# Mutating a nanobody against an HPt domain-containing protein

Target, an HPt domain-containing protein: MTPTSHHIDLTYLKNMSGENNELIIEMINIYKAQIPEFIEIMKKGVDDTDWEALASIAHKAKSSVAIMGISYLSEALKEMEVRAKAKTDLETIIMYVADFERICLQSIVELDEAVKNLK

Starting nanobody, numbered sequentially along the chain: QVQLAESGGGLVQPGGSLRLSCSASGGTFDVLGYGWYRQAPGKQRELVASILNGPDADTNYADSVKGRFTISRDNVEKRVYLEMNNLKPEDTAVYYCNALAYLSLYWGQGTQVTVSS

Computed backbone of the complex, before any changes:
Amino acid sequence: MTPTSHHIDLTYLKNMSGENNELIIEMINIYKAQIPEFIEIMKKGVDDTDWEALASIAHKAKSSVAIMGISYLSEALKEMEVRAKAKTDLETIIMYVADFERICLQSIVELDEAVKNLK
Amino acid sequence: QVQLAESGGGLVQPGGSLRLSCSASGGTFDVLGYGWYRQAPGKQRELVASILNGPDADTNYADSVKGRFTISRDNVEKRVYLEMNNLKPEDTAVYYCNALAYLSLYWGQGTQVTVSS
Repeated sequence: MTPTSHHIDLTYLKNMSGENNELIIEMINIYKAQIPEFIEIMKKGVDDTDWEALASIAHKAKSSVAIMGISYLSEALKEMEVRAKAKTDLETIIMYVADFERICLQSIVELDEAVKNLK
Repeated sequence: QVQLAESGGGLVQPGGSLRLSCSASGGTFDVLGYGWYRQAPGKQRELVASILNGPDADTNYADSVKGRFTISRDNVEKRVYLEMNNLKPEDTAVYYCNALAYLSLYWGQGTQVTVSS
């Protein structure tokens, strides 16, 4: 594990908030609070081969990671949603879910460090 | 779901003015702020201006448009405007309305602005 991995880009959030640090921190906290639930829903969707649930959660999570500037996951979730709607390529969806968990958990460490600098 | 609809784009000569409008429609949502972005062919989408919904209505502008463009909003009508003055050929792009909500973001379809002699 490298603590120097960098998945986030807060440019969008800073631009839209007018660099309002209290709002930025609030948005980060909401993201962090939602990630465990998103992961749980995705894993259950894979276990149950629940295409509708997978499409729905991919759509919802895409916005959350896009706000945090995690571009790879934005694209992965877009591809996951497409495949889930087509009811195909579960093996690829499993890879996207694994990437989502790994990168989102790493992103929380990155966001915690970024919050220290927002004061 | 929130839907955003832009209007006001068009062809204008250098030095001219345009006013873009964005309306939000759909179900109830908790929008925190709005932005205007633009994308010229072959370039990345970039911020033009943003405005928060809070009582202070904090704004942010790209350096390239400061003093020429003004973002504003109408809280009652749920509209966001971009007043563009002293337009330059470099301002030619598709302009997109953006809305930020908790855990969600929304984009409009875009409106073309062309600044040409």

All structures and outcomes were computed rather than measured, with each effect drawn from a comparison of predicted interfaces.

1. The first candidate carried Gly35→Asp + Ala101→Gly. In the starting nanobody, the initial baseline, Gly35 of CDR1 grazed target Met16, and Ala101 of CDR3 grazed target Met27 and Ile67. The candidate ranked far lower and could not be placed reliably on the target. A carboxylate beside methionine may have been costly, or glycine may have loosened CDR3.

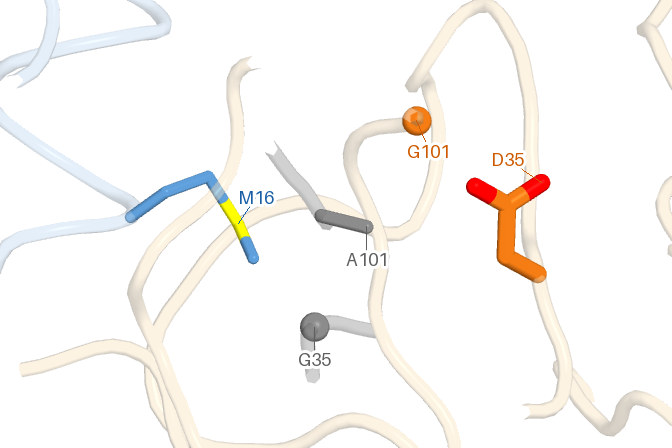
Gly35→Asp + Ala101→Gly with target Met16, showing old side chains in gray, new ones in orange and target residues in blue. The close-ups each come from a single predicted structure, whose polar contacts are dashed; the discussion ignores those that don't recur across predictions.

2. Leu32→Arg + Ala99→Asp changed a CDR1 leucine that rested on target Met27 and a CDR3 alanine that just reached target Tyr12. The pair was predicted to diminish binding greatly. No convincing complex emerged, plausibly because charges had been placed near a largely hydrophobic surface.

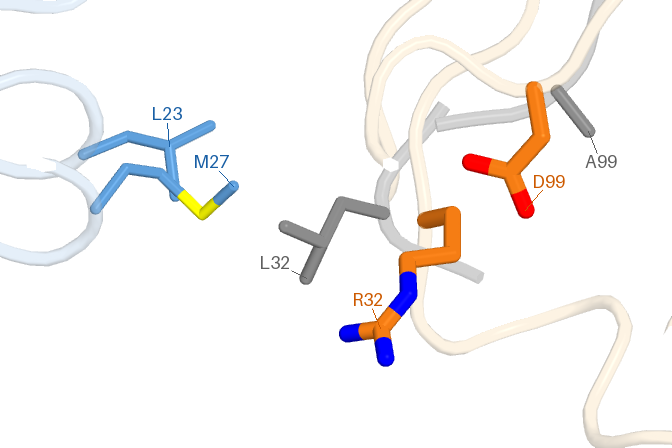
Leu32→Arg + Ala99→Asp, overlaid on the baseline pose, with target Leu23 and Met27.

3. Next came Ser50→Arg + Leu100→Val. Ser50 in CDR2 hydrogen-bonded to the backbone of target Asn15 and touched Met16, while Leu100 in CDR3 sat among target Tyr12, Met16, Met27 and Ile67. This candidate ranked far below the baseline, with no dependable binding geometry. Arginine may not have fitted so near the target backbone, and valine may have been too short for the hydrophobic patch.

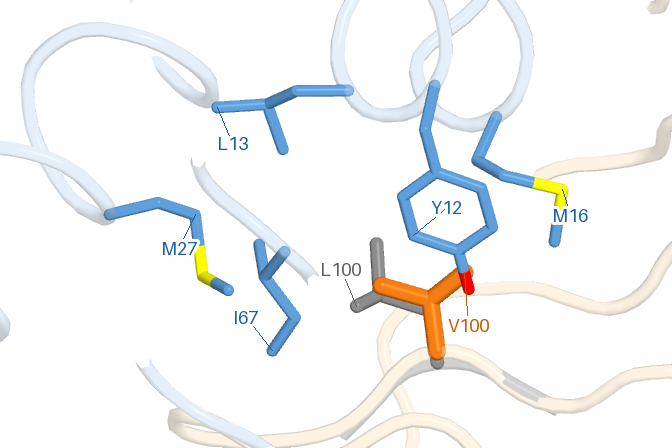
Leu100→Val, overlaid on the baseline pose, with target Tyr12, Leu13, Met16, Met27 and Ile67.

4. Gly35→Asp + Tyr102→Ile altered the glycine near target Met16 and a CDR3 tyrosine that lay against target Glu26, Met27 and Ile30, hydrogen-bonding to Glu26. A large reduction in affinity was expected, and the nanobody's placement became uncertain. Both candidates containing Asp35 had now fared badly, which cast suspicion on it, although it was never tested alone.

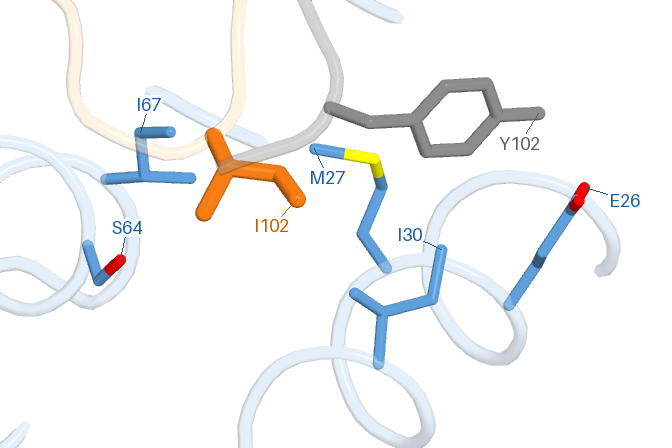
Tyr102→Ile, overlaid on the baseline pose, with target Glu26, Met27 and Ile30.

5. In Gly33→Ala + Tyr34→Trp + Tyr102→Phe, the two original CDR1 residues only brushed target Met16, whereas Tyr102 held the hydrogen bond to target Glu26. The candidate ranked higher and became the baseline. Ala33 now packed against target Met16, while Trp34 remained marginal. Phe102 kept target Ile30 but gave up Glu26 and Met27, and binder Leu52 lost target Leu23. The Glu26 bond thus appeared dispensable. The added methyl at position 33 may have helped, but its contribution could not be separated from the others.

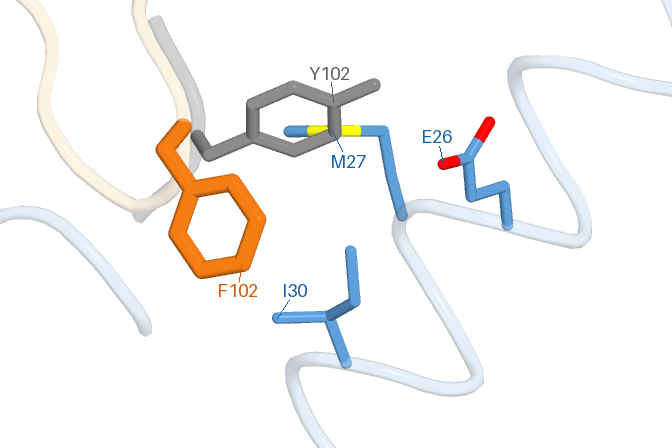
Tyr102→Phe with target Glu26, Met27 and Ile30.

6. Ala99→Ser + Phe102→Glu + Ser104→Thr all fell in CDR3. Phe102 leaned on target Ile30, Ala99 skimmed target Tyr12, and Ser104 skimmed target Ser63 and Ile67. Together the mutations were predicted to diminish binding. The new residues kept the same partners, so contacts alone did not explain the loss. Glutamate was perhaps a poor neighbour for the target's hydrophobic Ile30 and acidic Glu26.

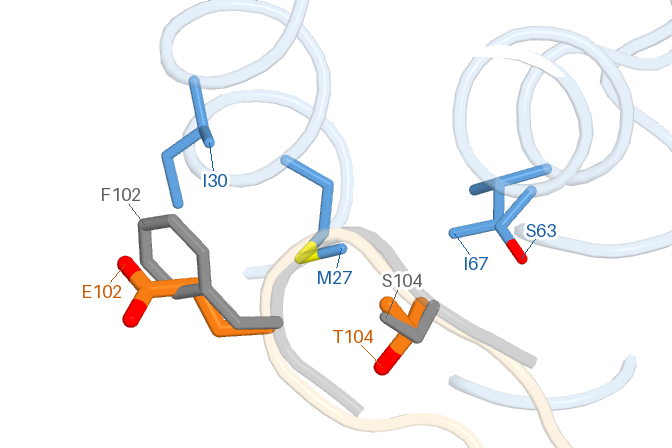
Phe102→Glu + Ser104→Thr with target Met27, Ile30, Ser63 and Ile67.

7. Trp34→Phe + Asn98→Ile replaced a tryptophan at the fringe of target Met16 and a CDR3 asparagine that both touched and hydrogen-bonded to target Tyr12. The result ranked far lower and had no trustworthy pose. An isoleucine side chain cannot form that hydrogen bond, making position 98 the likelier cause.

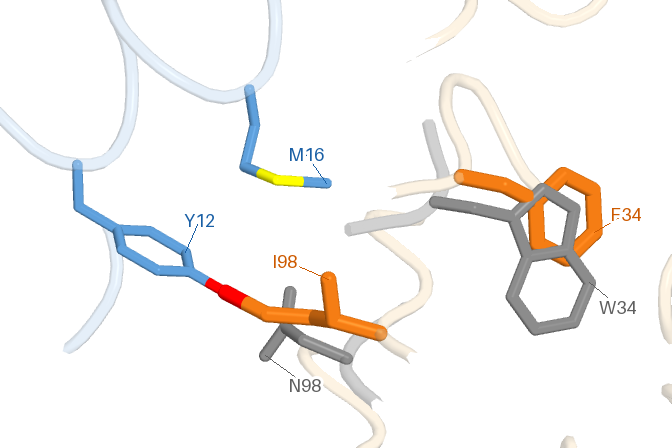
Trp34→Phe + Asn98→Ile with target Tyr12 and Met16.

8. Leu32→Glu + Ser50→Glu + Phe102→Leu involved all three loops. Leu32 had contacted target Met27, Ser50 the target's Asn15 backbone and Met16, and Phe102 target Ile30. Expected affinity fell steeply, and the complex was poorly defined. Burying new carboxylates was probably expensive, particularly at position 50, where a small serine had fitted close to the target.

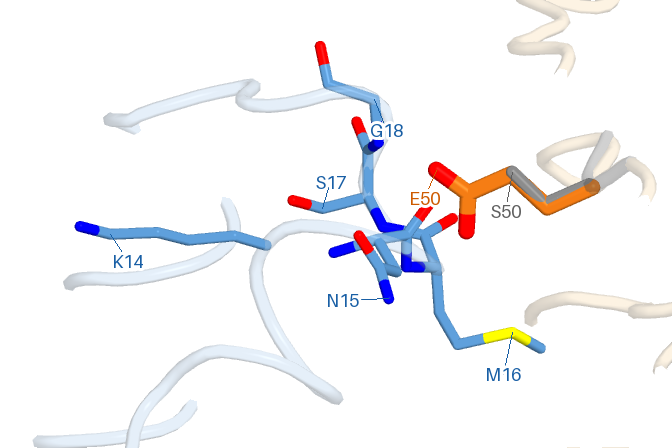
Ser50→Glu, overlaid on the baseline pose, with target Lys14 through Gly18.

9. With Leu52→Asn + Asn98→Tyr, the residues changed were a CDR2 leucine lying on target Ser17 and the asparagine bonded to target Tyr12. This candidate ranked far beneath the baseline and found no reliable orientation. Although tyrosine can hydrogen-bond, its ring may have been too bulky to stand in for asparagine.

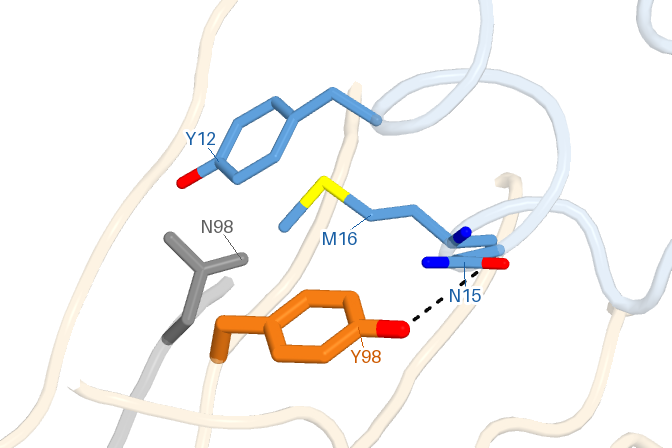
Asn98→Tyr with target Tyr12, Asn15 and Met16.

10. Leu103→Ser + Ser104→Gly + Leu105→Glu rewrote the end of CDR3. Leu103 had covered target Ile30 and Gln34, Ser104 had made only glancing contacts, and Leu105 had nestled against target Tyr12, Ala66 and Ile67. The set was predicted to diminish binding. Ser103 merely brushed target Ser63 and Ser64, while Glu105 kept the leucine's partners and added hydrogen bonds from its backbone to target Ser63. Elsewhere, binder Ser50 lost its packing with target Met16, and binder Asn60 its bond to target Asn15. Those losses, and a charge on hydrophobic surface, may have outweighed the new bonds.

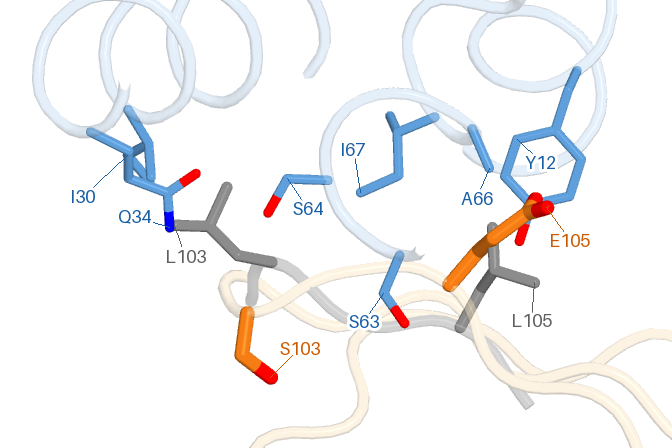
Leu103→Ser + Leu105→Glu with target Tyr12, Ile30, Gln34, Ser63, Ser64, Ala66 and Ile67.

11. Leu52→Val + Ser104→Tyr shortened the residue on target Ser17 and enlarged one that scarcely reached target Ser63 and Ile67. The candidate ranked lower. Val52 still met target Ser17, and Tyr104 now lay against target Lys60, so the contacts offered no clear reason for the decline.

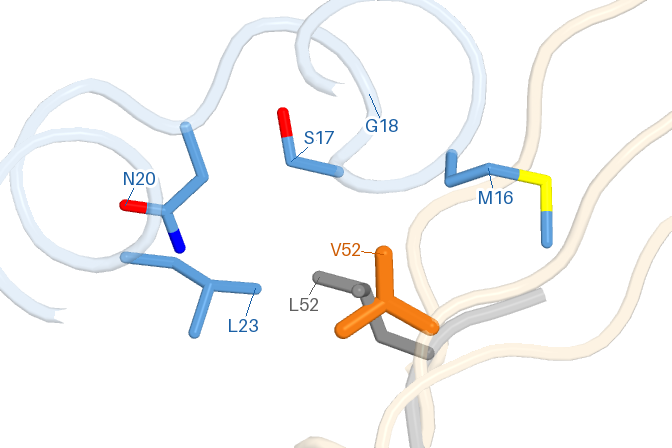
Leu52→Val with target Met16, Ser17, Gly18, Asn20 and Leu23.

12. Ala33→Leu + Phe102→Leu replaced the alanine on target Met16 and the ring on target Ile30. Affinity was expected to be greatly reduced. Leu33 reached target Met16, Ser17 and Leu23, and Leu102 retained target Ile30. However, binder Ser50 switched its hydrogen bond from the backbone of target Asn15 to that of Met16, binder Leu52 lost target Ser17, and binder Leu105 lost target Ala66. The larger residue at 33 may have won its contacts by pushing the rest of the interface out of position.

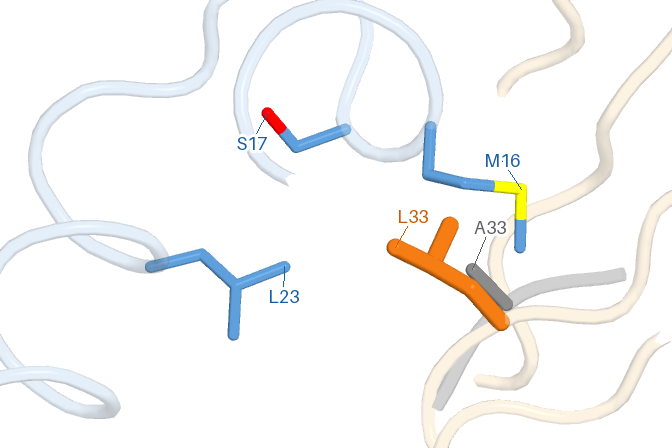
Ala33→Leu with target Met16, Ser17 and Leu23.

13. Asn98→Phe + Leu103→Trp + Leu105→Met changed two residues that met target Tyr12, Asn98 and Leu105, along with the leucine over target Ile30 and Gln34. The combination ranked far lower, without a credible bound arrangement. All three replacements of Asn98 had ended this way, suggesting a need for its small polar side chain, though each came with other mutations.

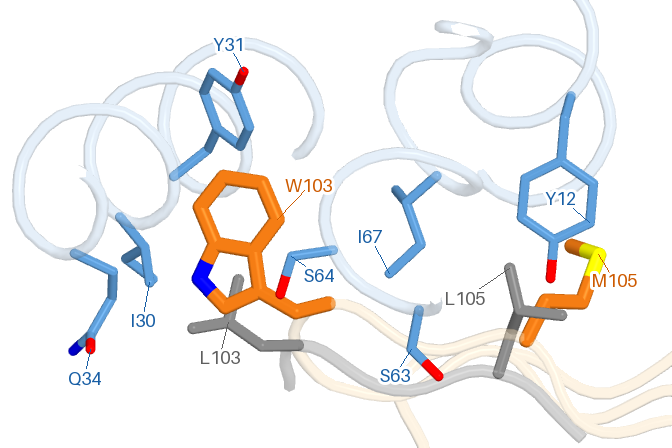
Leu103→Trp + Leu105→Met, overlaid on the baseline pose, with target Tyr12, Ile30, Gln34 and Ile67.

14. In Thr28→Val + Leu103→Thr, the CDR1 threonine had no persistent target contact, and the leucine lay on target Ile30 and Gln34. The pair was predicted to boost binding and was carried forward as the baseline. Val28 likewise made no lasting contact, and Thr103 only lightly touched target Ile30, Gln34, Ser63, Ser64 and Ile67. The contacts did not account for the gain, although threonine may have suited this partly polar patch.

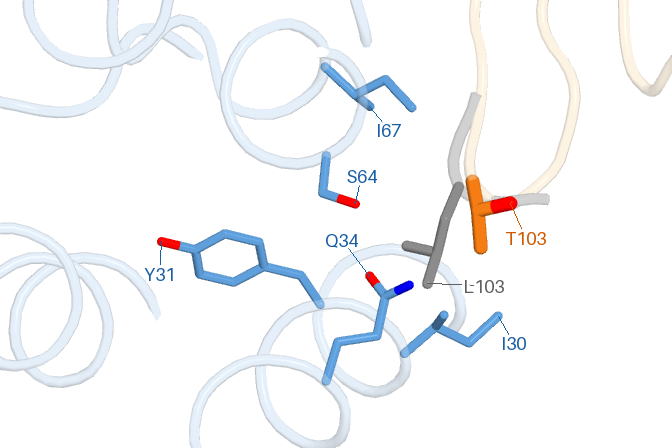
Leu103→Thr with target Ile30, Tyr31, Gln34, Ser64 and Ile67.

15. Trp34→Tyr + Ser104→Gly + Leu105→Glu altered two peripheral residues, near target Met16 and Ser63 respectively, and the leucine against target Tyr12, Ala66 and Ile67. It ranked far below the new baseline. Tyr34 and Gly104 stayed peripheral, and Glu105 kept target Tyr12 and Ala66 but not Ile67. Binder Leu100 also lost target Met27, and binder Asn60 its bond to target Asn15. Gly104 and Glu105 had now twice accompanied a decline, possibly through a looser loop, a misplaced charge or both.

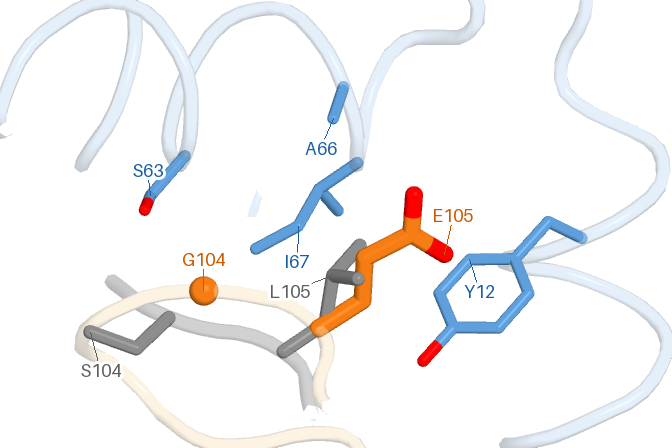
Ser104→Gly + Leu105→Glu with target Tyr12, Ser63, Ala66 and Ile67.

16. Leu32→Ala + Ala101→Thr trimmed the leucine on target Met27 and enlarged the alanine at the edge of target Met27 and Ile67. Expected to enhance affinity, this candidate became the baseline. Ala32 settled against target Leu23, while Thr101 still made little contact. Binder Phe102 also gained target Leu23, and binder Ser50 added a hydrogen bond to the backbone of target Met16. The loops may have seated more closely, though neither mutation could be credited alone.

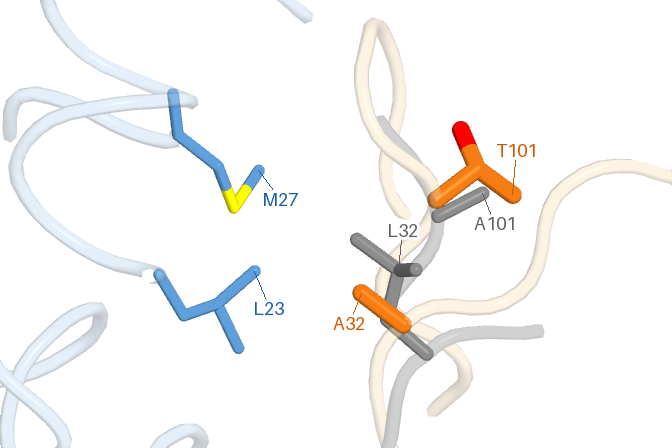
Leu32→Ala + Ala101→Thr with target Leu23 and Met27.

17. Leu52→Ser + Leu100→Phe exchanged the leucine on target Ser17 and the one amid target Tyr12, Met16, Met27 and Ile67. Predicted binding was greatly diminished. Both new residues kept those partners, Phe100 added target Leu13, and binder Asp58 hydrogen-bonded to target Asn20. Meanwhile binder Ala32 lost target Leu23, binder Ser50 its bond to target Met16, and binder Asn60 its contact with target Gly18. The ring may have wedged the surfaces apart, or serine may have covered too little at position 52.

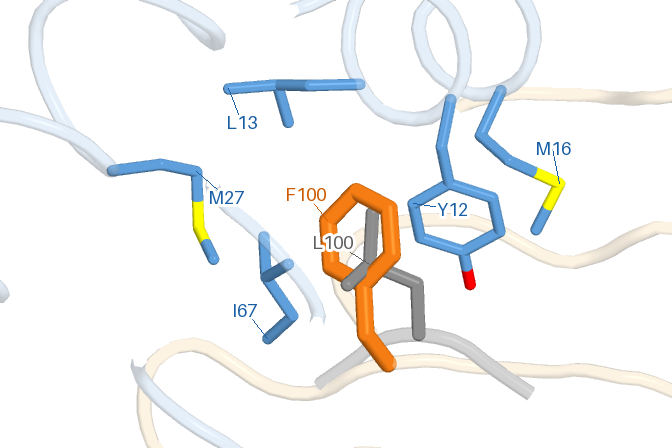
Leu100→Phe with target Tyr12, Leu13, Met16, Met27 and Ile67.

The best design was candidate 16, which ranked far higher than the start and had a confidently predicted interface. It carried Thr28→Val + Leu32→Ala + Gly33→Ala + Tyr34→Trp + Ala101→Thr + Tyr102→Phe + Leu103→Thr.

Final sequence: QVQLAESGGGLVQPGGSLRLSCSASGGVFDVAAWGWYRQAPGKQRELVASILNGPDADTNYADSVKGRFTISRDNVEKRVYLEMNNLKPEDTAVYYCNALTFTSLYWGQGTQVTVSS

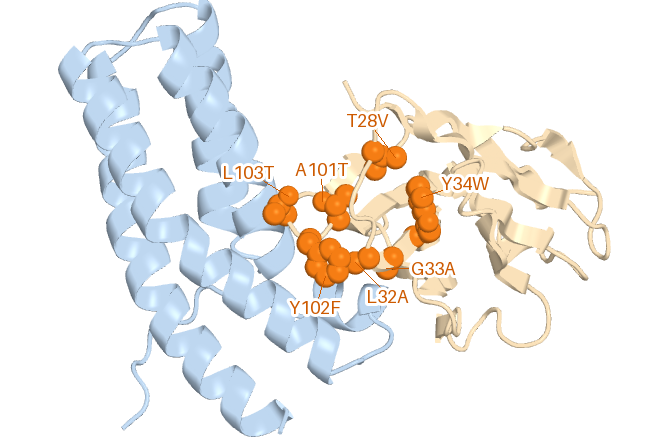
The final complex, with the target in pale blue, the nanobody in pale orange and side chains that differ from the start as orange spheres.

The predictions favored moderately sized hydrophobic cover for the target's Tyr12, Met16, Met27 and Ile67, supplied by binder Leu100 and Leu105 with help from framework Tyr37. Binder Phe102 extended that cover over target Leu23, Glu26, Met27 and Ile30, and alanines at 32 and 33 fitted against target Leu23 and Met16. Binder Leu47 and Leu52 rested on target Asn15 and Ser17, respectively.

The favored hydrogen bonds came from small, neutral binder residues: Asn98 to target Tyr12, Ser50 to the backbone of target Asn15 and Met16, Asn60 to the backbone of target Asn15, and the Thr103 backbone to target Ser64.

Because mutations always came in groups, advice on single positions remained an inference. The predictions favored keeping Asn98, Leu52 and Leu100, avoiding bulk at 33 and 50, and keeping charge away from 32, 35, 50, 99, 102 and 105. They did not reward new contacts gained at the expense of the existing fit along target Asn15 to Gly18.